The binder covered a mostly helical surface of a DUF309 domain-containing protein from Planctomycetaceae. Arginines and lysines lined much of this surface and its flanking loops, interspersed with glutamates and exposed tryptophans.

Target sequence: MRPPYTYVPGKKPHPTRDPAGHSYGSPERSCVAPDPLNPGACPAFREGLDLFRAGYYWEAHEAWEAVWNAAGRRGAVADFLKGLIKLAAAGVKVYEGLPEGVRRHATRARELFEETGSELGETPFGLSVSALVSLCDHLVESPPAKPAEPAGQPVALWSLEG

Starting minibinder: MTLDEFVEELRKRMRKKIRAIIKGKLSAAKAYSKFEGALDDVEDELYDFAEENGVDAELVRDIFFELEEEMHKEFAKKLKERNQ

Structure prediction before any mutation:
Amino acid sequence: MRPPYTYVPGKKPHPTRDPAGHSYGSPERSCVAPDPLNPGACPAFREGLDLFRAGYYWEAHEAWEAVWNAAGRRGAVADFLKGLIKLAAAGVKVYEGLPEGVRRHATRARELFEETGSELGETPFGLSVSALVSLCDHLVESPPAKPAEPAGQPVALWSLEG
Amino acid sequence: MTLDEFVEELRKRMRKKIRAIIKGKLSAAKAYSKFEGALDDVEDELYDFAEENGVDAELVRDIFFELEEEMHKEFAKKLKERNQ
């Protein structure tokens, strides 16, 4: 089930803290430890991926943060997830119209993906490290303009190959 | 210590770290690398605080998202001023 809007700081109600938020009062997301060789073993990871592909960048960020915490926040798996979290944060910055924020988050994401690729192989969680790095390079070189759509309307800005 | 007091302590530590990095005469790339490392440490400490004190992880995520943006703006400004 997709939320009626994607959170844009300052423009929409905070999803879980604002009584008008789209997920206010929702149960805490449960999360098991992720497995980079079996992404289906962690439903929250797949939820983050589906949300990201649909342009729900804040919500993908939240889902992947839960996975990152379940991974213990340290180590190659956690660092790869942080790369995805930073990439989602870049999407939020696109909606905020903050291209320097897009560049910063994409730069950090790129570093994380490259640092973990050798340990995790080429397709951790079924996602191509080289494709993720290429996306980050593109975002640094040419940050997308804020979409013309009203704030909170998700726009599928990027595909994640895998 | 309250969450607000801890966040303010982390902000002060980040500002001190930013000043030290800027003074260190590192290349822009190396300065950013050290800055990102300091942010990672602060993020981890903030999540540890939340676990130890029963603070909602989602609130911590919101706080760090804003703190991170604030610190990036300050760092970028100071780094630009140093290199001019």
């Amino acid at each position: 089930m997709r939320p009626p809007y994607t959170y844009v700081p300052g423009k929409k109600p905070h999803p879980t803290r604002d009584p008008a938020g789209h997920s206010y009062g929702s149960p805490e997301r449960s999360c098991v430890a992720p497995d980079p060789l079996n992404p289906g073993a962690c439903p929250a990871f797949r939820e983050g991926l589906d949300l990201f592909r649909a342009g729900y960048y804040w919500e993908a960020h939240e889902a992947w943060e839960a996975v990152w915490n379940a991974a213990g926040r340290r180590g190659a798996v956690a660092d790869f997830l942080k790369g995805l979290i930073k990439l989602a944060a870049a999407g939020v910055k696109v909606y905020e119209g903050l291209p320097e924020g897009v560049r910063r988050h994409a730069t950090r994401a790129r570093e994380l993906f490259e640092e973990t690729g050798s340990e995790l192989g080429e397709t951790p969680f079924g996602l191509s490290v080289s494709a993720l790095v290429s996306l980050c390079d593109h975002l640094v070189e040419s940050p997308p303009a804020k979409p013309a759509e009203p704030a909170g309307q998700p726009v599928a800005l990027w595909s994640l190959e895998g | 210590m309250t969450l607000d007091e801890f966040v303010e302590e982390l902000r002060k530590r980040m500002r001190k770290k930013i000043r030290a990095i800027i003074k260190g005469k590192l290349s822009a790339a190396k300065a950013y690398s050290k800055f990102e490392g300091a942010l990672d440490d602060v993020e981890d400490e903030l999540y540890d605080f939340a676990e130890e004190n029963g603070v909602d992880a989602e609130l911590v995520r919101d706080i760090f998202f804003e703190l991170e943006e604030e610190m990036h703006k300050e760092f970028a400004k100071k780094l630009k001023e140093r290199n001019q």

All structures and outcomes were computed rather than measured, with each change in binding reflecting how a structure predictor rated that variant's interface. Each candidate was made from the best design so far, called the template.

The first candidate carried Glu51Leu, in binder helix 2, where the glutamate had formed a salt bridge with the target's Arg73. The modelled interaction became weaker. No reliable pose emerged, but losing the charge pair was a plausible cause.

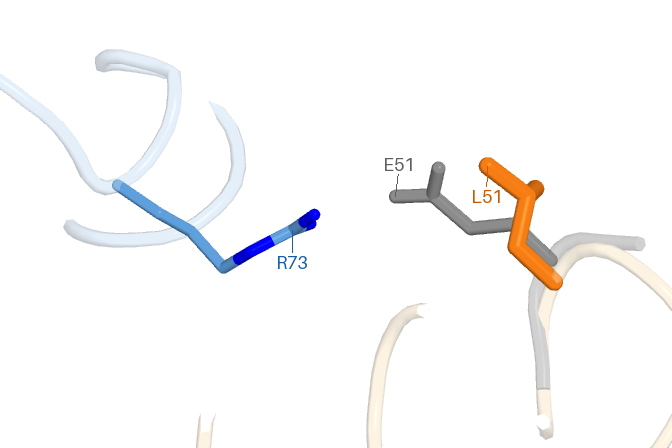
Glu51Leu beside target Arg73, with the old side chain in gray, the new one in orange and target residues in blue. Here and below, any dashes link polar atoms that lie close in one sampled model; some don't hold up in repeat predictions, and the text doesn't count them.

Glu36Leu replaced a helix 2 glutamate that rested against the target's Arg108. This weakened the modelled interaction. The binder could not be placed with confidence, though leucine may have suited these basic surroundings less than an acid did.

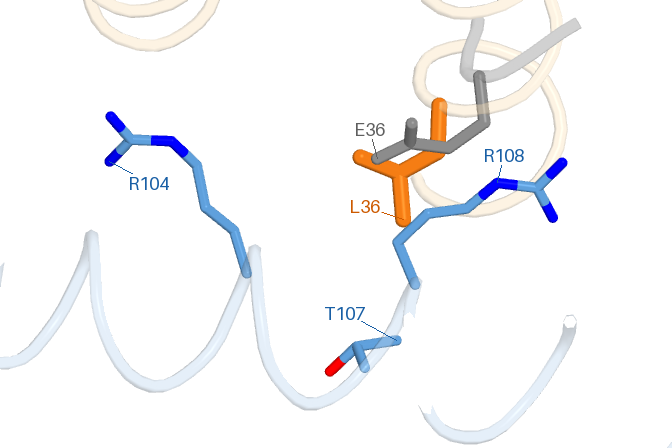
Glu36Leu with target Arg104, Thr107 and Arg108.

Glu58Phe and Glu69Arg came together in helix 3. Glu58 had hydrogen-bonded to target Thr16, close to target Glu62, while Glu69 had paired with target Lys93 and Arg104. The modelled interaction was far weaker, and the pose uncertain. An arginine facing basic residues may have been repelled, but the mutations' effects could not be separated.

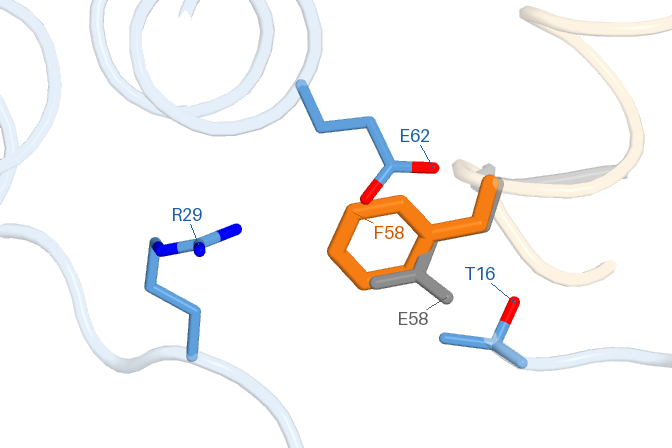
Glu58Phe, laid onto the earlier design's pose, with target Thr16, Arg29 and Glu62.

Arg61Gly removed a helix 3 side chain that had lain against the target's His61, Glu62 and Glu65, forming a salt bridge with Glu62. The modelled interaction grew much stronger, and this candidate became the template. Glycine only grazed target Glu65, and binder Glu43 no longer sat near that acid, although binder Tyr47 lost its hydrogen bond to it. Perhaps the bulky arginine had hindered the helices from settling, at a cost greater than its salt bridge repaid.

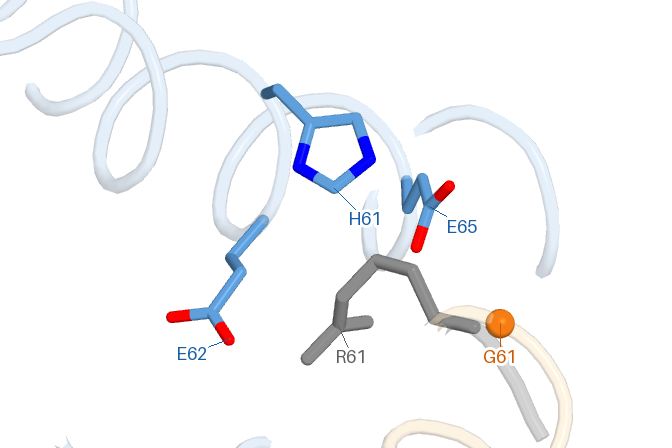
Arg61Gly with target His61, Glu62 and Glu65.

The next candidate combined Glu51Arg, at the salt bridge to target Arg73, with Glu58Ile, at an acid lying near target Glu62. A much weaker modelled interaction resulted. Ile58 touched the target's Trp58, while Arg51 put a positive charge beside Arg73. Repulsion there would fit the earlier leucine result, though the isoleucine may also have contributed.

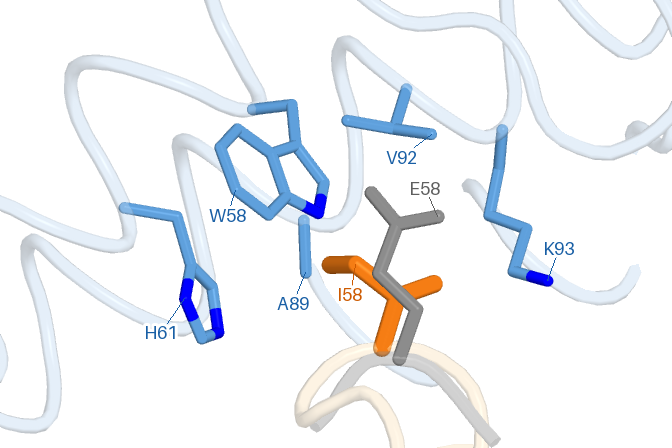
Glu58Ile, with the old binder laid onto the new pose, near target Trp58, His61 and Val92.

Asp44Gln changed a helix 2 residue that had formed salt bridges with target Arg73 and Arg74. The modelled interaction strengthened, and the mutation was kept. Glutamine hydrogen-bonded to Arg73, including its backbone, and leaned on Arg74. Its longer reach and ability to donate hydrogen bonds probably suited this loop.

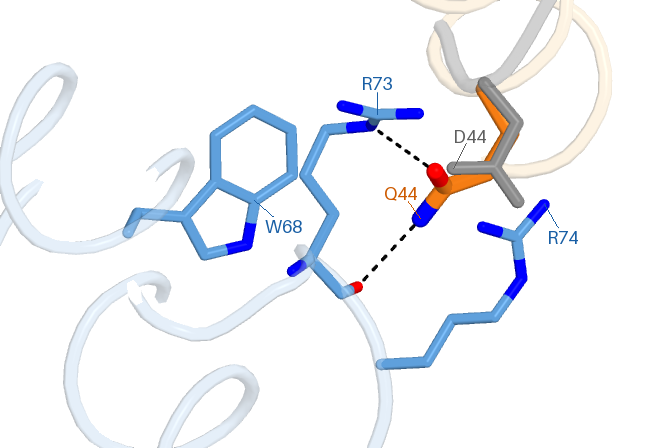
Asp44Gln with target Trp68, Arg73 and Arg74.

One position earlier, Glu43Leu replaced a glutamate that touched target Trp68 and paired with target Lys82. The modelled interaction came out weaker. Leucine preserved the tryptophan contact, which pointed to the lost salt bridge as the likely cost.

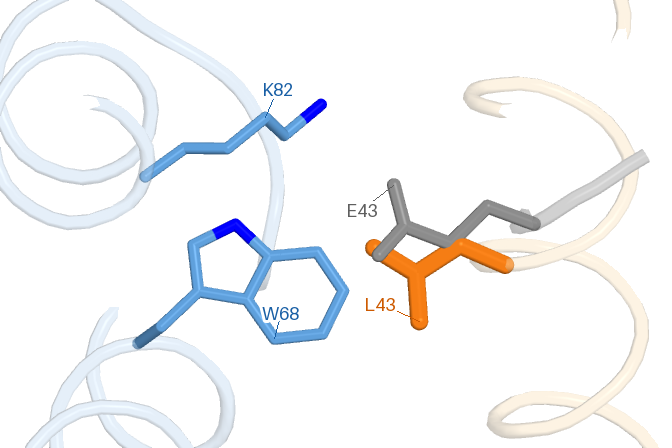
Glu43Leu with target Trp68 and Lys82.

Glu52Ala was paired with Phe65Tyr. In helix 2, Glu52 had made no lasting target contact, whereas Phe65 in helix 3 had nestled among target Trp58, Ala89, Val92 and Lys93. The modelled interaction was essentially unchanged, so the template stayed. Ala52 remained uninvolved, and tyrosine kept the ring's contacts while adding a hydrogen bond to Lys93. The aromatic packing seemed to matter more than the hydroxyl.

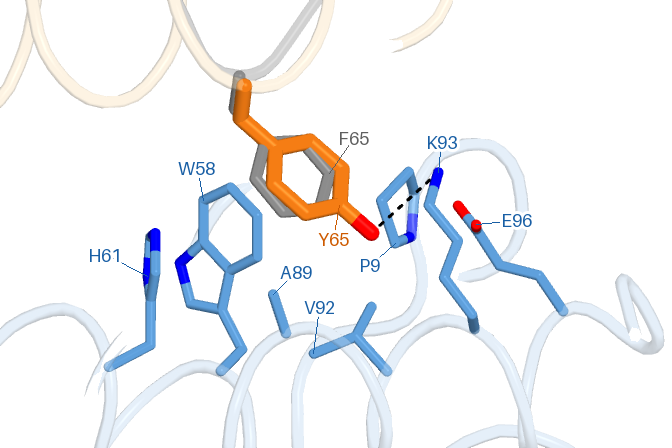
Phe65Tyr with target Trp58, Ala89, Val92 and Lys93.

Asp56Ser and Glu58Arg altered two acids around the start of helix 3. Asp56, in the preceding loop, had sat near target Glu28, and Glu58 against target Thr16 and Glu62. Together they made the modelled interaction stronger, and both entered the template. Ser56 and the backbone of binder Ala57 and Arg58 hydrogen-bonded to Glu28, and the arginine also bonded to target Ser26. Target Arg17 switched its salt bridge from binder Asp62 to Glu66. Trading like-charge neighbours for hydrogen bonds probably explained the joint gain.

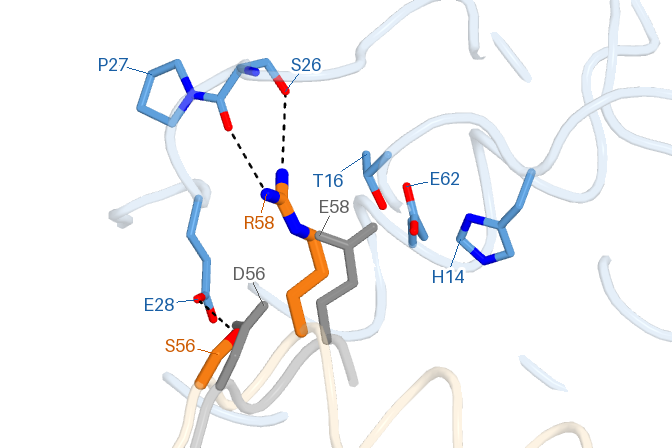
Glu58Arg and Asp56Ser with target Thr16, Ser26, Glu28 and Glu62.

Asp62His replaced a helix 3 aspartate that hydrogen-bonded to target His14, touched target Arg17 and lay near target Glu62. The modelled interaction held steady, and the mutation was not adopted. Histidine kept the His14 and Arg17 contacts without the charge conflict, but losses elsewhere, including a hydrogen bond from binder Gln44 to target Arg73, may have offset that relief.

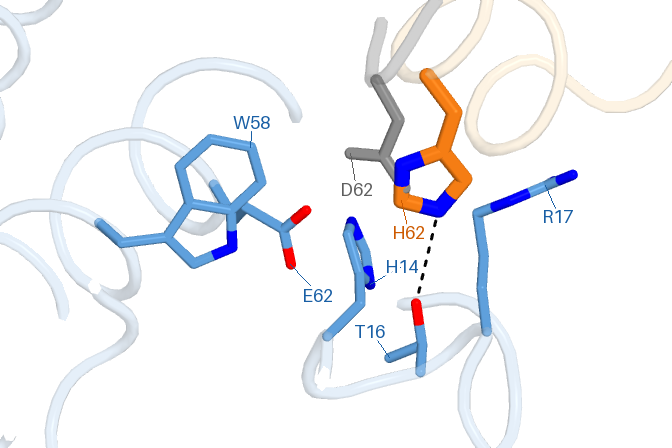
Asp62His with target His14, Arg17 and Glu62.

Glu68Asp shortened a helix 3 acid that had paired with target Lys86. This made little difference to the modelled interaction, and the template was retained. Aspartate paired with target Arg104 instead, apparently an even exchange.

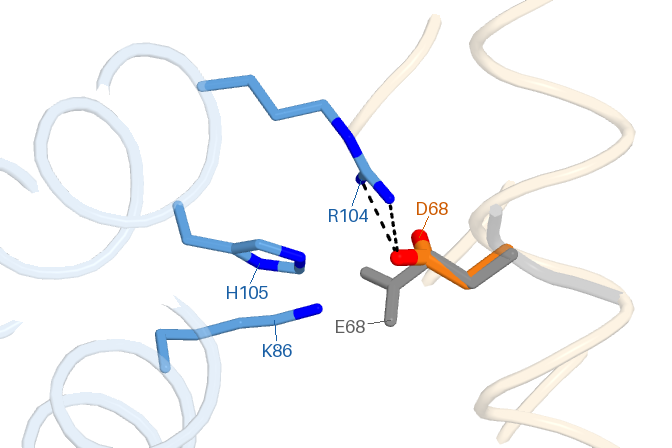
Glu68Asp with target Lys86, Arg104 and His105.

Glu36Tyr put an aromatic ring where the binder's glutamate had met target Arg108. The modelled interaction weakened. Tyrosine still touched Arg108 and hydrogen-bonded to the backbone of target Arg104, but binder Leu59 and Asp62 stopped packing against target Arg17. Taken with the leucine result, this suggested that negative charge mattered at position 36.

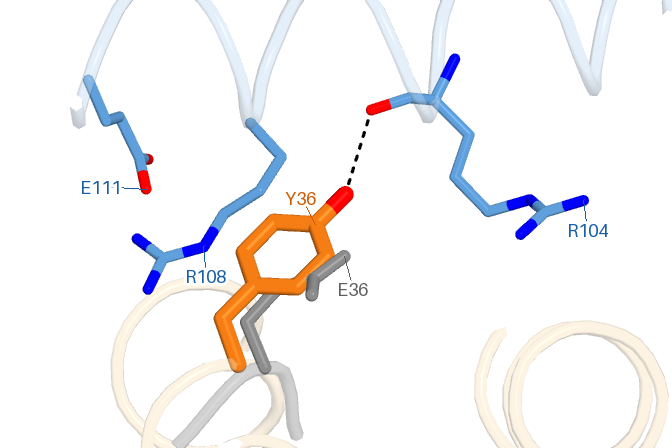
Glu36Tyr with target Arg104, Arg108 and Glu111.

Glu68Tyr replaced the binder's salt-bridge partner for target Lys86. The modelled interaction stayed about as strong, leaving the template as it was. The ring lay against target Lys86, Arg104 and His105, and binder Glu36 gained a salt bridge to target Arg108, which together may have compensated for the lost pair.

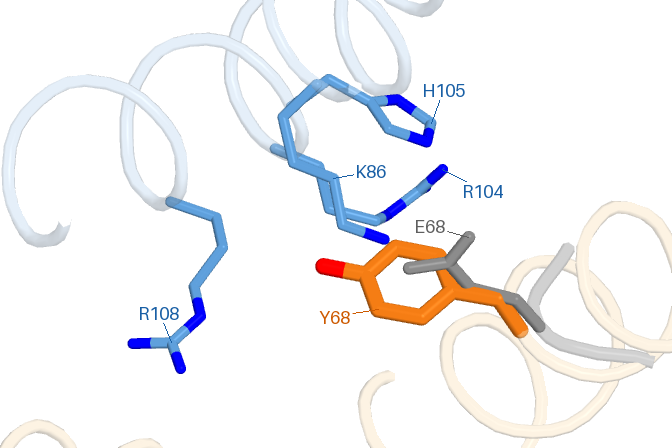
Glu68Tyr with target Lys86, Arg104, His105 and Arg108.

Glu43Pro and Glu68Leu removed the acids paired with target Lys82 and Lys86, the former also in contact with target Trp68. The modelled interaction became far weaker. Proline scarcely reached the target, leucine found no consistent partner, and the binder shifted. Since position 68 had tolerated other residues, a lost salt bridge and a proline distorting helix 2 seemed the likelier cause, though neither mutation was tested alone.

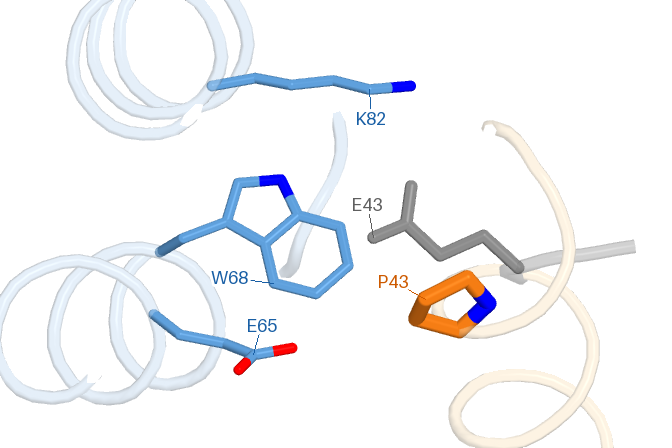
Glu43Pro with target Glu65, Trp68 and Lys82.

Arg58Trp exchanged the binder arginine that touched target Thr16 and Glu28 and hydrogen-bonded to target Ser26. It sharply weakened the modelled interaction. The new ring lay along target Thr16, Pro27 and Glu28, and the backbone bond to Glu28 survived, but the Ser26 bonds vanished. Packing apparently could not replace arginine's hydrogen bonds and positive charge near target acids.

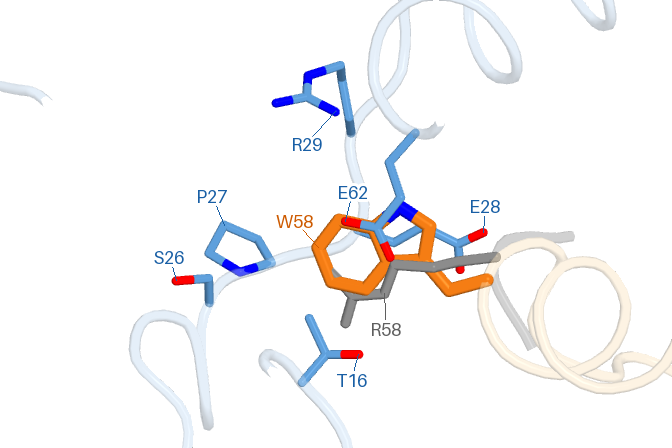
Arg58Trp with target Thr16, Ser26, Pro27 and Glu28.

Gly24Ala, in a binder loop without persistent target contact, accompanied Tyr47Phe, in helix 2, where tyrosine had rested on target Trp68 and Arg73. The modelled interaction got stronger, and both mutations were kept. Phenylalanine held those contacts and added target Glu65, while binder Tyr32 and Glu36 engaged target Arg104. Ala24 stayed out of the interface. Dropping the hydroxyl may have improved the ring's fit, or alanine may have stiffened the loop.

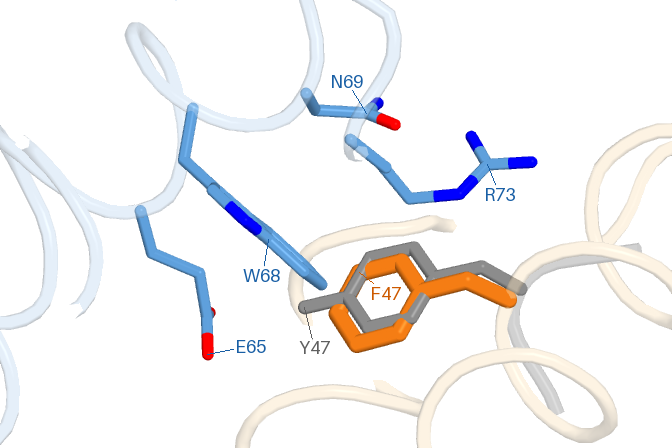
Tyr47Phe with target Glu65, Trp68, Asn69 and Arg73.

That candidate was the best overall, carrying Gly24Ala, Asp44Gln, Tyr47Phe, Asp56Ser, Glu58Arg and Arg61Gly. Its interface was confidently predicted, and its modelled interaction was far stronger than the starting design's.

Final sequence: MTLDEFVEELRKRMRKKIRAIIKAKLSAAKAYSKFEGALDDVEQELFDFAEENGVSARLVGDIFFELEEEMHKEFAKKLKERNQ

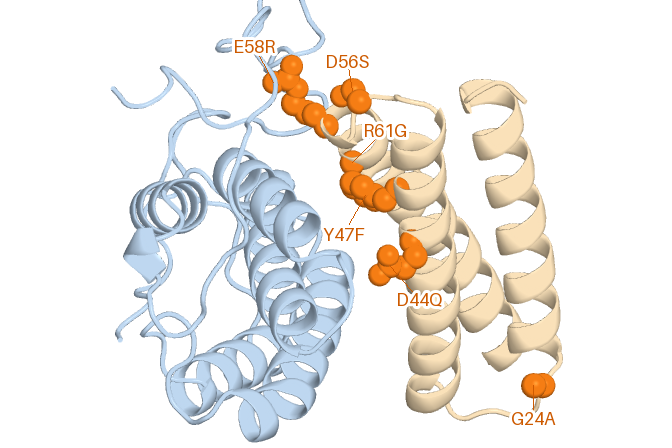
The whole final complex, with the target in pale blue, the binder in pale orange and side chains that differ from the start as orange spheres.

Against this target, the predictions favored an acidic helix 2, with binder Glu36, Asp40, Glu43, Asp48 and Glu51 facing the target's Arg104, Arg108, Lys82, Arg73 and Arg74, but a hydrogen-bonding glutamine at position 44. Aromatic rings at binder positions 47 and 65 covered target Trp68 and Trp58, respectively. Glycine was strongly preferred to arginine at binder position 61, and Ser56 with Arg58 suited the target loop around Ser26 and Glu28. Binder positions 62 and 68 allowed some variation. The predictions argued against hydrophobic replacements for the binder's acids at 36, 43 and 51 and against tryptophan at 58. Less certainly, since these came only in pairs of mutations, they also disfavored arginine at 51 or 69 and proline within helix 2.